# Fitting a minibinder to a Bacillales prophage protein

How does a small protein grip a surface where aromatic and other oily side chains lie beside acidic groups and exposed backbone? It has to cover the nonpolar patches while supplying hydrogen bonds to any polar atoms it cuts off from water. This site on a prophage protein from Bacillales poses that problem to an 84-residue minibinder. All effects on binding described here are estimated from computed structures, and none has been tested experimentally.

Target sequence: MKRGIQFEVPNEWGSHLGEALKPFNISNFDWYNGGEEAYRLTEGVMEPLFHGEMYGMKGEDLSKILQSTFSYIIFADFKAYPQGESTKDVLTYEEFLNSQCQLIVLVVDSSYVAVYCKDTEMLNLIYQNAVEKRYEKVKYITNENDTRTKLSAW

Starting binder: MDERLRNGRPVMAPVRDVETGRTRFAVLYANERRQVVLNGARRLPLRRVEIGGVVFTVTGSGTSYVVLNADELDVAEVDALLAR

The two are predicted to dock like this:
């Protein structure tokens, strides 16, 4: 049973996370923000990519940031809920399955990306996109190979 | 400590793991305790790193490392390496 996909994006400035998630319509969801560390480059100066209190994010705002901004994302812990649903953290795969959360994206050390998603067709599209983008070490996360004990970037 | 780091501004730098010889980009910033923090290598068991031509000992766990004796950090040399 497929739970997710993991892969490695380049350790460099770009829009890698937005490109990695391209098949998923980020803007159609409300997002739980489990935390992040990320930067944008403005006239040669590194500035925080995200501003203000970040308990939740509208999908339109997150989509614009991830898909339109030249950025460097070191850590990210974002969890997508259907619009209008209260967002909250989910820390285990069982909690994920029993929640309204549809997709979890976790970024560690700028390069290591894991995506969990309830929709298997969406996972296949994200997998195919990762291969097309030539990301490294692309593989499915399955019931049999998942060693992660906590669905968190932290 | 370089004035940019002293003012709490992050610096992206190529960081070479002395033990493996491998280099990756990471981010350096000064925390509120005026310690220089290296972030972006949590999965790597770093002990000594070369930044800007100088070797440092790092310590810590969790999400980041603290760079010991970071007053020796040459941010101008870091900027020169990034411009290549």
């Amino acid at each position: 049973m497929k739970r997710g996909i993991q892969f490695e994006v380049p350790n460099e400035w770009g829009s890698h996370l937005g490109e990695a998630l391209k098949p998923f319509n980020i803007s159609n969801f409300d997002w739980y923000n489990g935390g992040e560390e990320a930067y944008r480059l403005t006239e040669g100066v590194m500035e925080p990519l995200f501003h203000g209190e970040m308990y939740g994010m509208k999908g339109e705002d997150l989509s614009k940031i991830l898909q339109s901004t030249f950025s460097y994302i070191i850590f990210a812990d974002f969890k997508a809920y259907p619009q209008g649903e209260s967002t909250k953290d989910v820390l285990t795969y069982e909690e994920f399955l029993n929640s309204q959360c549809q997709l979890i994206v976790l970024v560690v050390d700028s390069s290591y990306v894991a995506v969990y998603c309830k929709d298997t067709e969406m996972l296949n599209l994200i997998y195919q996109n990762a291969v097309e983008k030539r990301y490294e070490k692309v593989k499915y996360i399955t019931n049999e190979n998942d060693t992660r004990t906590k669905l968190s970037a932290w | 400590m370089d004035e940019r780091l002293r003012n709490g501004r992050p610096v992206m730098a190529p960081v070479r793991d002395v033990e493996t010889g491998r280099t990756r980009f990471a981010v350096l910033y000064a925390n509120e305790r005026r310690q220089v923090v290296l972030n972006g290598a949590r999965r790597l068991p770093l002990r000594r790193v070369e930044i800007g031509g100088v070797v440092f000992t790092v310590t810590g766990s969790g999400t980041s490392y603290v760079v010991l004796n970071a007053d020796e950090l040459d941010v101008a040399e870091v900027d020169a390496l990034l411009a290549r």

Each step mutates the best design so far and is compared with it.

## Step 1: G40H

Q: What happens when histidine replaces Gly40 in a binder loop?

A: Predicted affinity is lower. Gly40 only grazes the target's Ile74 and Asp109, and the variant cannot be placed reliably on the target. The loop may lack room for a ring, or may need glycine's backbone flexibility. Glycine stays.

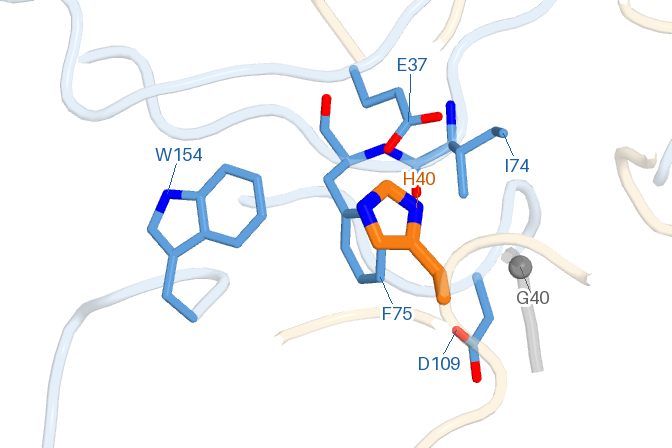
G40H overlaid on the earlier pose, with the old residue gray, the new side chain orange, and target Glu37, Ile74, Phe75, Asp109 and Trp154 blue. These views use one predicted model apiece and draw its polar contacts as dashes; a bond that most other predictions lack is treated as absent in the text.

## Step 2: R42L

Q: How does leucine compare with Arg42 in the same loop?

A: The variant is much less likely to bind, by the model, and is dropped. Arg42 lies against target Phe75 and Trp154 and hydrogen-bonds to the backbone of target Ala153, while its own backbone bonds to target Asp109. No dependable complex emerges with leucine, which probably lacks the reach and the hydrogen-bond donors this spot calls for.

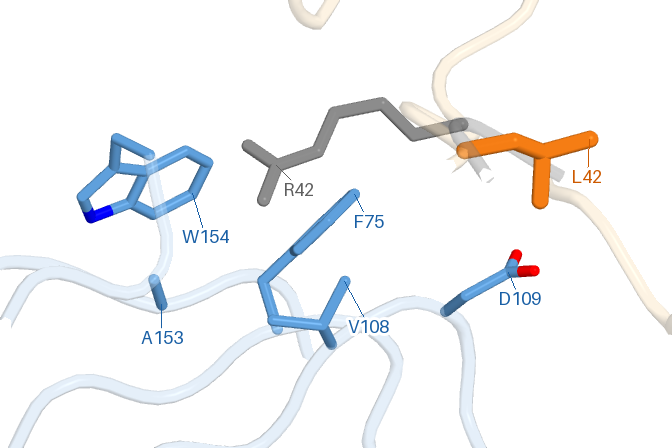
R42L beside target Phe75, Val108, Asp109, Ala153 and Trp154.

## Step 3: M12I+V27T+R43H

Q: What comes of changing the binder's first two strands together with loop position 43?

A: The combination is predicted to weaken binding greatly and is set aside. Binder Met12 rests against target Trp13, Met46 and Tyr72, and binder Val27 against target Tyr39, Met46, Tyr72 and Ile74. Binder Arg43 meets target Val108, Asp109 and Tyr112. Threonine's hydroxyl may suit the oily patch poorly, but the variant's placement is uncertain and no single mutation can be blamed.

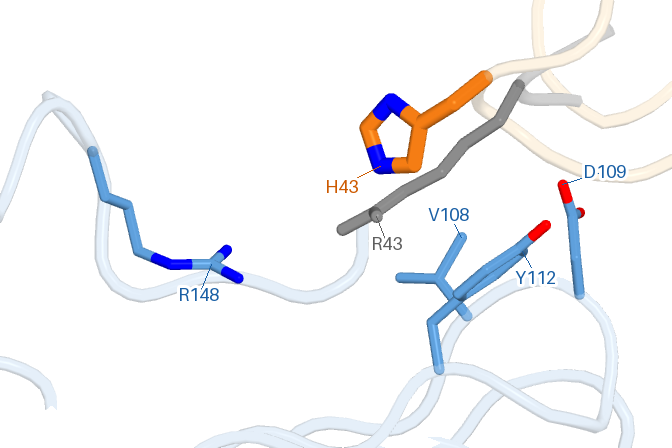
R43H overlaid on the earlier pose, with target Val108, Asp109, Tyr112 and Arg148.

## Step 4: A41R

Q: What does arginine do in place of the binder's loop residue Ala41?

A: Predicted affinity is far lower, so alanine remains. Ala41 hydrogen-bonds through its backbone to target Asp109. Arginine could in principle pair with that acid, yet the model finds no trustworthy arrangement for it. Its bulk may keep the loop from settling close enough.

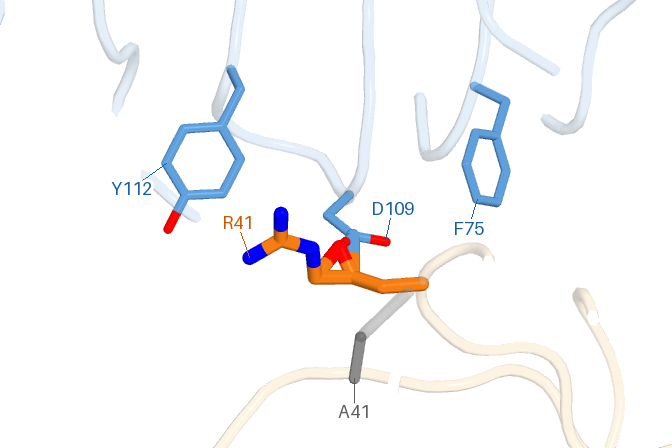
A41R with target Phe75, Asp109 and Tyr112.

## Step 5: P10I+F25H+T63V

Q: How do two loop mutations and one in the binder's second strand fare together?

A: By the model, this design is far less likely to bind, and it is discarded. Binder Pro10 touches target Tyr39 and Met46, and binder Thr63 touches target Phe75 and Trp154. Binder Phe25 makes backbone hydrogen bonds to target Asn11 and Tyr72. With separate parts of the interface changed at once and no reliable new structure, the cause stays open.

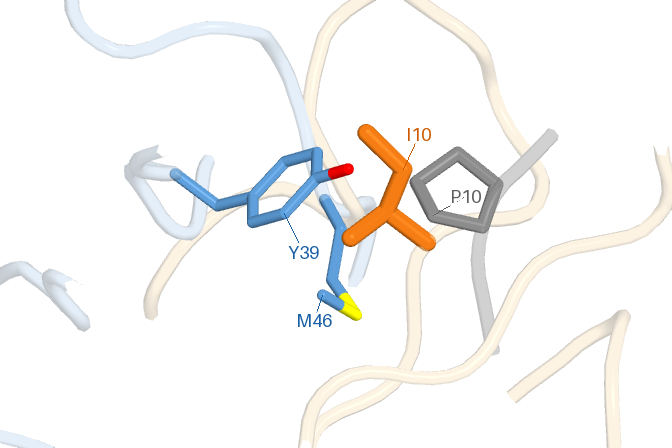
P10I overlaid on the earlier pose, with target Tyr39 and Met46.

## Step 6: R42A

Q: What if binder Arg42 becomes alanine?

A: This is predicted to weaken binding, though less than leucine does. The bound position is again uncertain. A methyl group cannot hydrogen-bond to target Ala153 and would cover little of target Phe75 and Trp154. Both replacements suggest that arginine's long chain and flat, charged tip suit this aromatic corner, and it is retained.

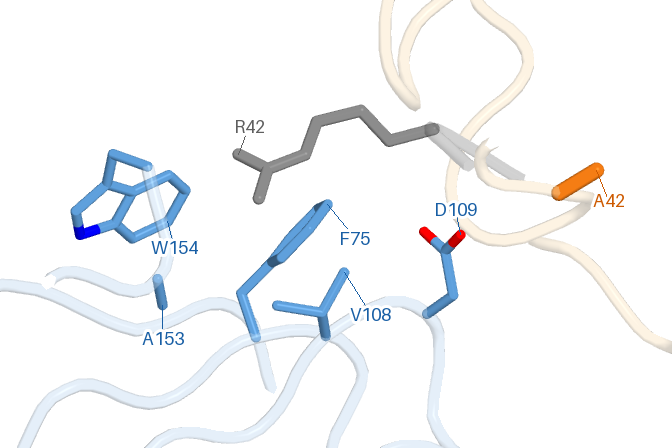
R42A overlaid on the earlier pose, with target Phe75, Val108, Asp109, Ala153 and Trp154.

## Step 7: G40R

Q: How does the binder respond to arginine at Gly40?

A: Its predicted affinity is much lower, and glycine is kept. Glycine's light contact with target Ile74 and Asp109 gives way to a complex the model cannot settle on. Since histidine also does worse, space or backbone shape seems to matter more here than a charge opposite the acid.

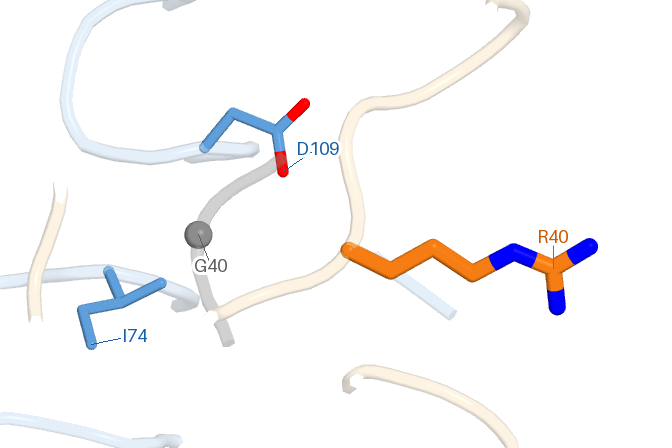
G40R overlaid on the earlier pose, with target Ile74 and Asp109.

## Step 8: N39H

Q: What follows when Asn39, in the binder's third strand, becomes histidine?

A: The model makes binding much less likely, so the starting design stands. Asn39 hydrogen-bonds to target Glu37 and leans on target Phe75, whereas the variant has no well-defined placement. Histidine can also donate a hydrogen bond, but its ring may be too large for the space.

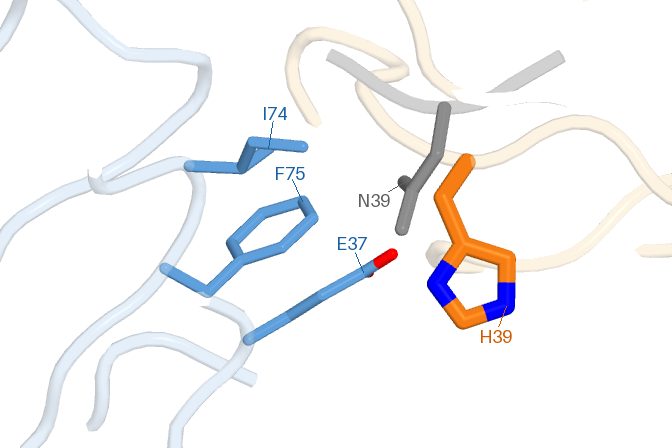
N39H near target Glu37, Ile74 and Phe75.

## Step 9: F25L

Q: What is the effect of leucine in place of Phe25 in the binder's second strand?

A: Predicted affinity is higher, and F25L is carried forward. Leucine keeps the backbone hydrogen bonds to target Asn11 and Tyr72 but gives up phenylalanine's packing against Asn11. The ring therefore looks dispensable, although the contacts do not explain the gain.

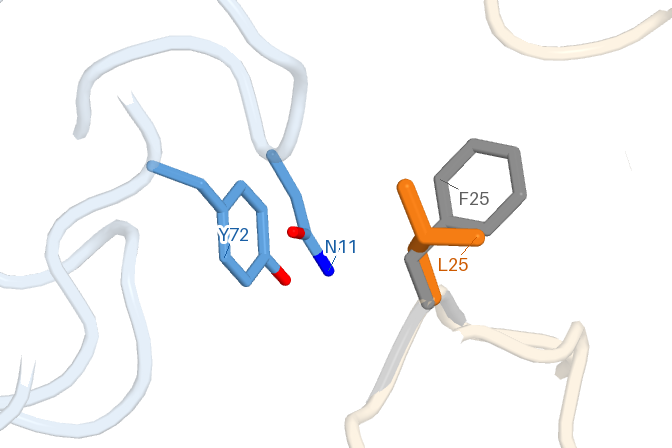
F25L with target Asn11 and Tyr72.

## Step 10: L82K

Q: What happens with lysine at Leu82, in the binder's second helix?

A: The mutation is predicted to weaken binding and is not kept. Leu82 sits against target Trp13, while lysine holds no lasting contact and the binder shifts. Binder Tyr29 gains hydrogen bonds to target Glu37 and Tyr39. However, binder Arg24 and Ala41 lose their bonds to target Asp109, and binder Asn39 loses its bond to target Glu37. The nonpolar contact may help keep the wider interface aligned.

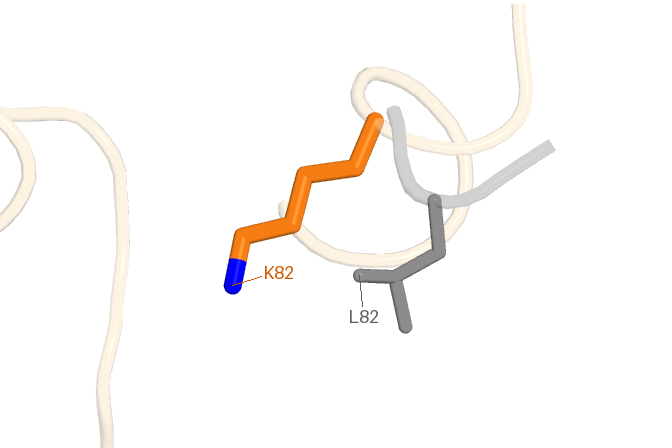
L82K, with the old binder overlaid on the new pose and no target residue near enough to draw.

## Step 11: L25F+R43S+A76T

Q: What results from restoring binder Phe25 alongside a loop serine and a second-helix threonine?

A: Predicted affinity is far lower, and the set is dropped. It undoes step 9 and removes the arginine side chain lying against target Val108 and Tyr112. Binder Ala76 has no persistent target contact to lose. The model gives no credible docking, and the individual effects cannot be separated.

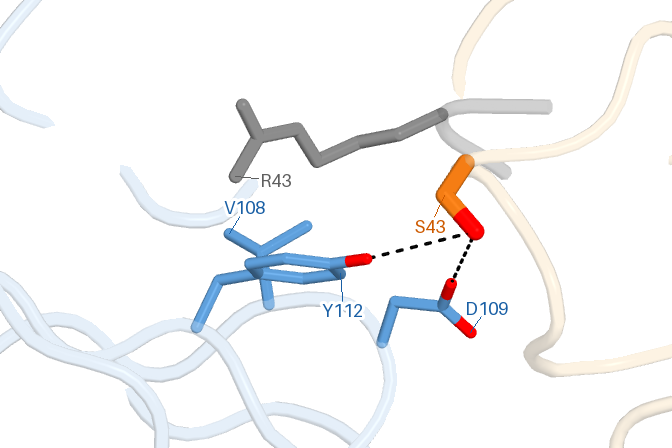
R43S beside target Val108, Asp109 and Tyr112.

## Step 12: V11S+L25F+L82F

Q: And if binder Phe25 returns with mutations in the first strand and second helix?

A: This variant is much less likely to bind, by the model, so the best design so far is unchanged. Beforehand, binder Val11 brushes target Met46, the Leu25 backbone bonds to target Asn11 and Tyr72, and binder Leu82 meets target Trp13. The new contacts are too uncertain to read. Reversing F25L plausibly contributes, but its share is unknown.

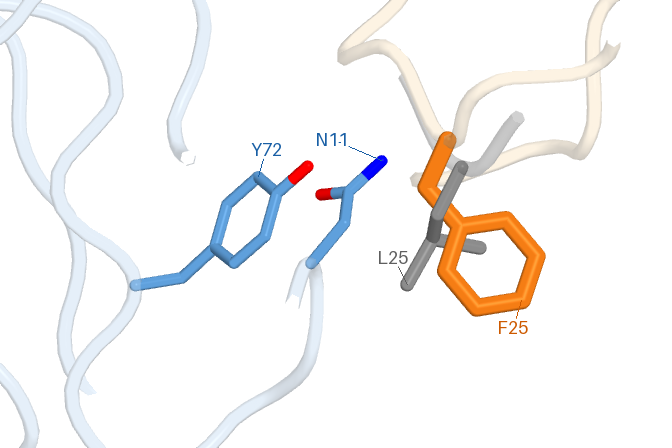
L25F with target Asn11 and Tyr72.

## Step 13: R9E

Q: What does reversing the charge at the binder's loop residue Arg9 do?

A: It is predicted to weaken binding, and arginine stays. Arg9 rests on target Val45, whereas glutamate makes no consistent contact. Binder Thr63 gains contact with target Trp154, evidently without making up the difference. Since valine is uncharged, the loss may reflect glutamate's shorter reach.

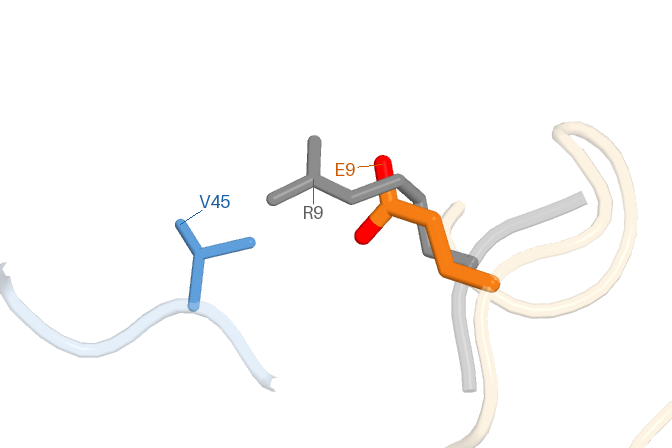
R9E near target Val45.

## Step 14: R43Y

Q: How does tyrosine fare at binder loop position 43?

A: Predicted affinity is lower, and the mutation is left behind. Tyrosine keeps the backbone bond to target Asp109 and the contact with target Val108, but loses target Tyr112. Elsewhere, binder Arg4 gains a salt bridge to target Glu37, and binder Thr63 meets target Trp154. The rigid ring may fit this edge poorly, and added contacts need not mean a better design.

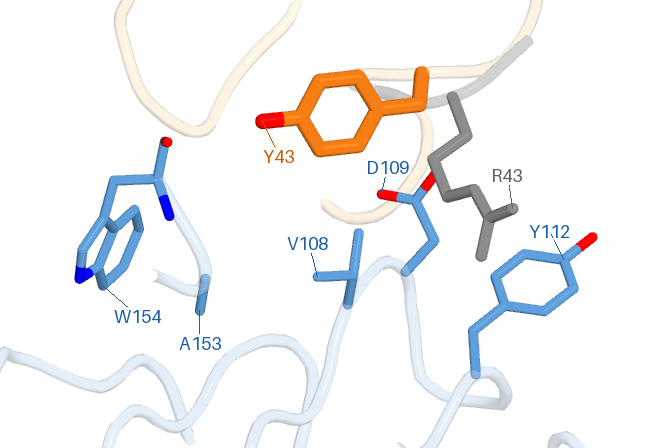
R43Y among target Val108, Asp109, Tyr112, Ala153 and Trp154.

## Step 15: N39S

Q: What if serine replaces Asn39 in the binder's third strand?

A: The design is far more likely to bind, by the model, and becomes the best design so far. Serine preserves the hydrogen bond to target Glu37, and binder Arg42 gains one to the backbone of target Trp154. A smaller donor may let the adjoining loop seat better, which would also fit the poor result with bulky histidine.

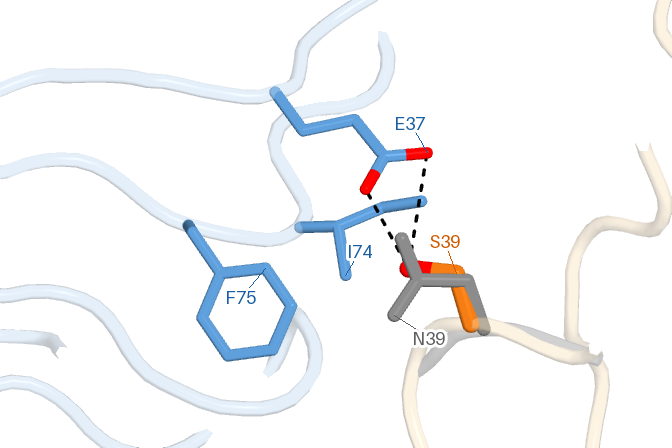
N39S near target Glu37, Ile74 and Phe75.

## Step 16: Y29K

Q: What comes of lysine at Tyr29 in the binder's second strand?

A: Predicted affinity is lower, so this variant is not adopted. Tyrosine only skims target Glu37 and Tyr39, while lysine forms a salt bridge with Glu37. The contacts alone do not explain the decline. Possibly the ion pair fails to repay the cost of stripping water from its charges.

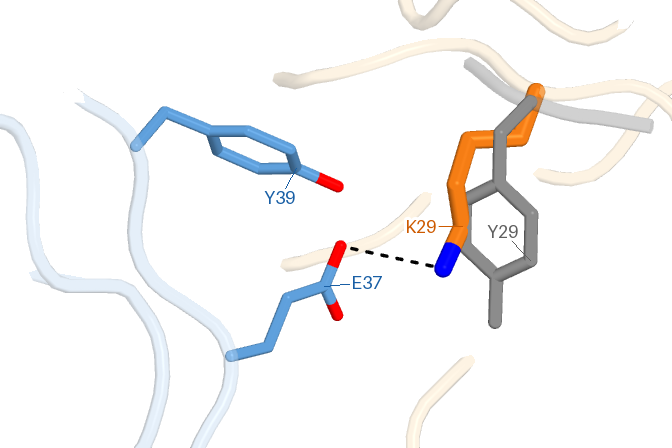
Y29K with target Glu37 and Tyr39.

## Step 17: Y29K+R43S+G60R

Q: How does the same lysine fare with serine at binder position 43 and arginine in the fifth strand?

A: Together they are predicted to strengthen binding, and all are kept. Binder Lys29 again pairs with target Glu37. Binder Ser43 gives up arginine's contacts with target Val108 and Tyr112, but keeps the backbone bond to target Asp109 and adds a side-chain bond to it. Binder position 60 has no stable target contact as either glycine or arginine.

The new serine bond is a plausible contributor, but no variant isolates R43S or G60R. Y29K does worse alone and R43S belongs to the unfavorable set in step 11, so the gain can be credited only to the combination.

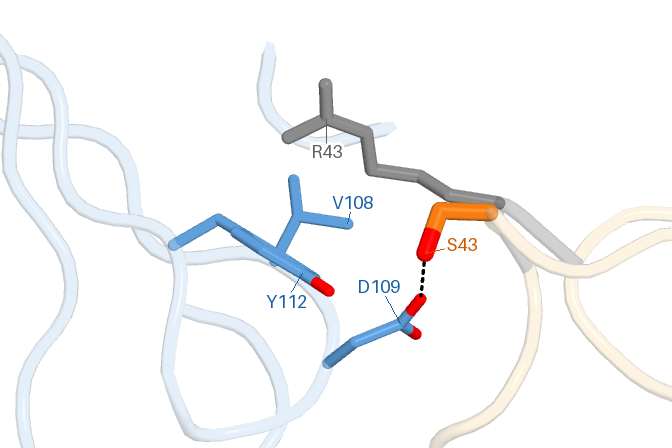
R43S with target Val108, Asp109 and Tyr112.

## The final design: F25L+Y29K+N39S+R43S+G60R

The design from step 17 is the best of the series. Its predicted affinity is far higher than the starting binder's, and its interface is modeled with confidence.

Final binder: MDERLRNGRPVMAPVRDVETGRTRLAVLKANERRQVVLSGARSLPLRRVEIGGVVFTVTRSGTSYVVLNADELDVAEVDALLAR

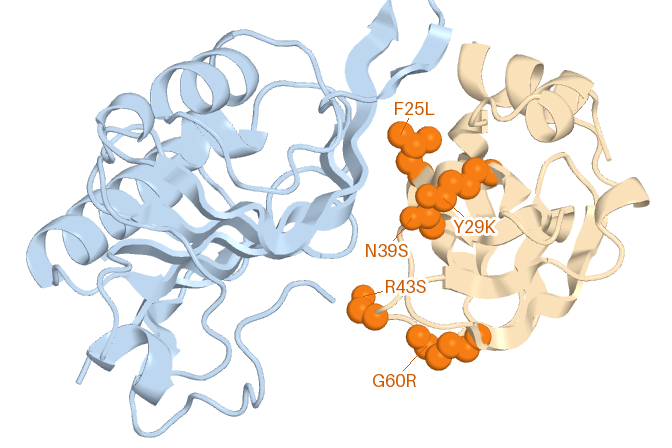
The whole final complex, with the target pale blue, the binder pale orange and the side chains that differ from the start as orange spheres.

## What this target wants from a binder

The predictions favor nonpolar side chains at binder positions 10, 12 and 27, covering the patch formed by target Trp13, Tyr39, Met46, Tyr72 and Ile74, although these positions are varied only in combinations. Alongside them, binder position 25 bonds through its backbone to target Asn11 and Tyr72, with leucine preferred to phenylalanine.

Target Asp109 is a polar anchor, engaged by binder Arg24, the backbone of binder residues 41 to 43 and the Ser43 hydroxyl. The model prefers that loop with small residues at 40 and 41 and arginine at 42, which spans target Phe75, Val108 and Trp154 and bonds to target Ala153. Binder Thr63 helps cover the same phenylalanine. Opposite target Glu37, a small hydrogen-bond donor is favored at binder position 39, while the Lys29 salt bridge comes out ahead only alongside R43S and G60R.

The predictions argue against bulk at binder positions 39 to 41, leucine or alanine at 42, and tyrosine at 43. They also disfavor glutamate at 9 and lysine at 82, which give up the contacts with target Val45 and Trp13.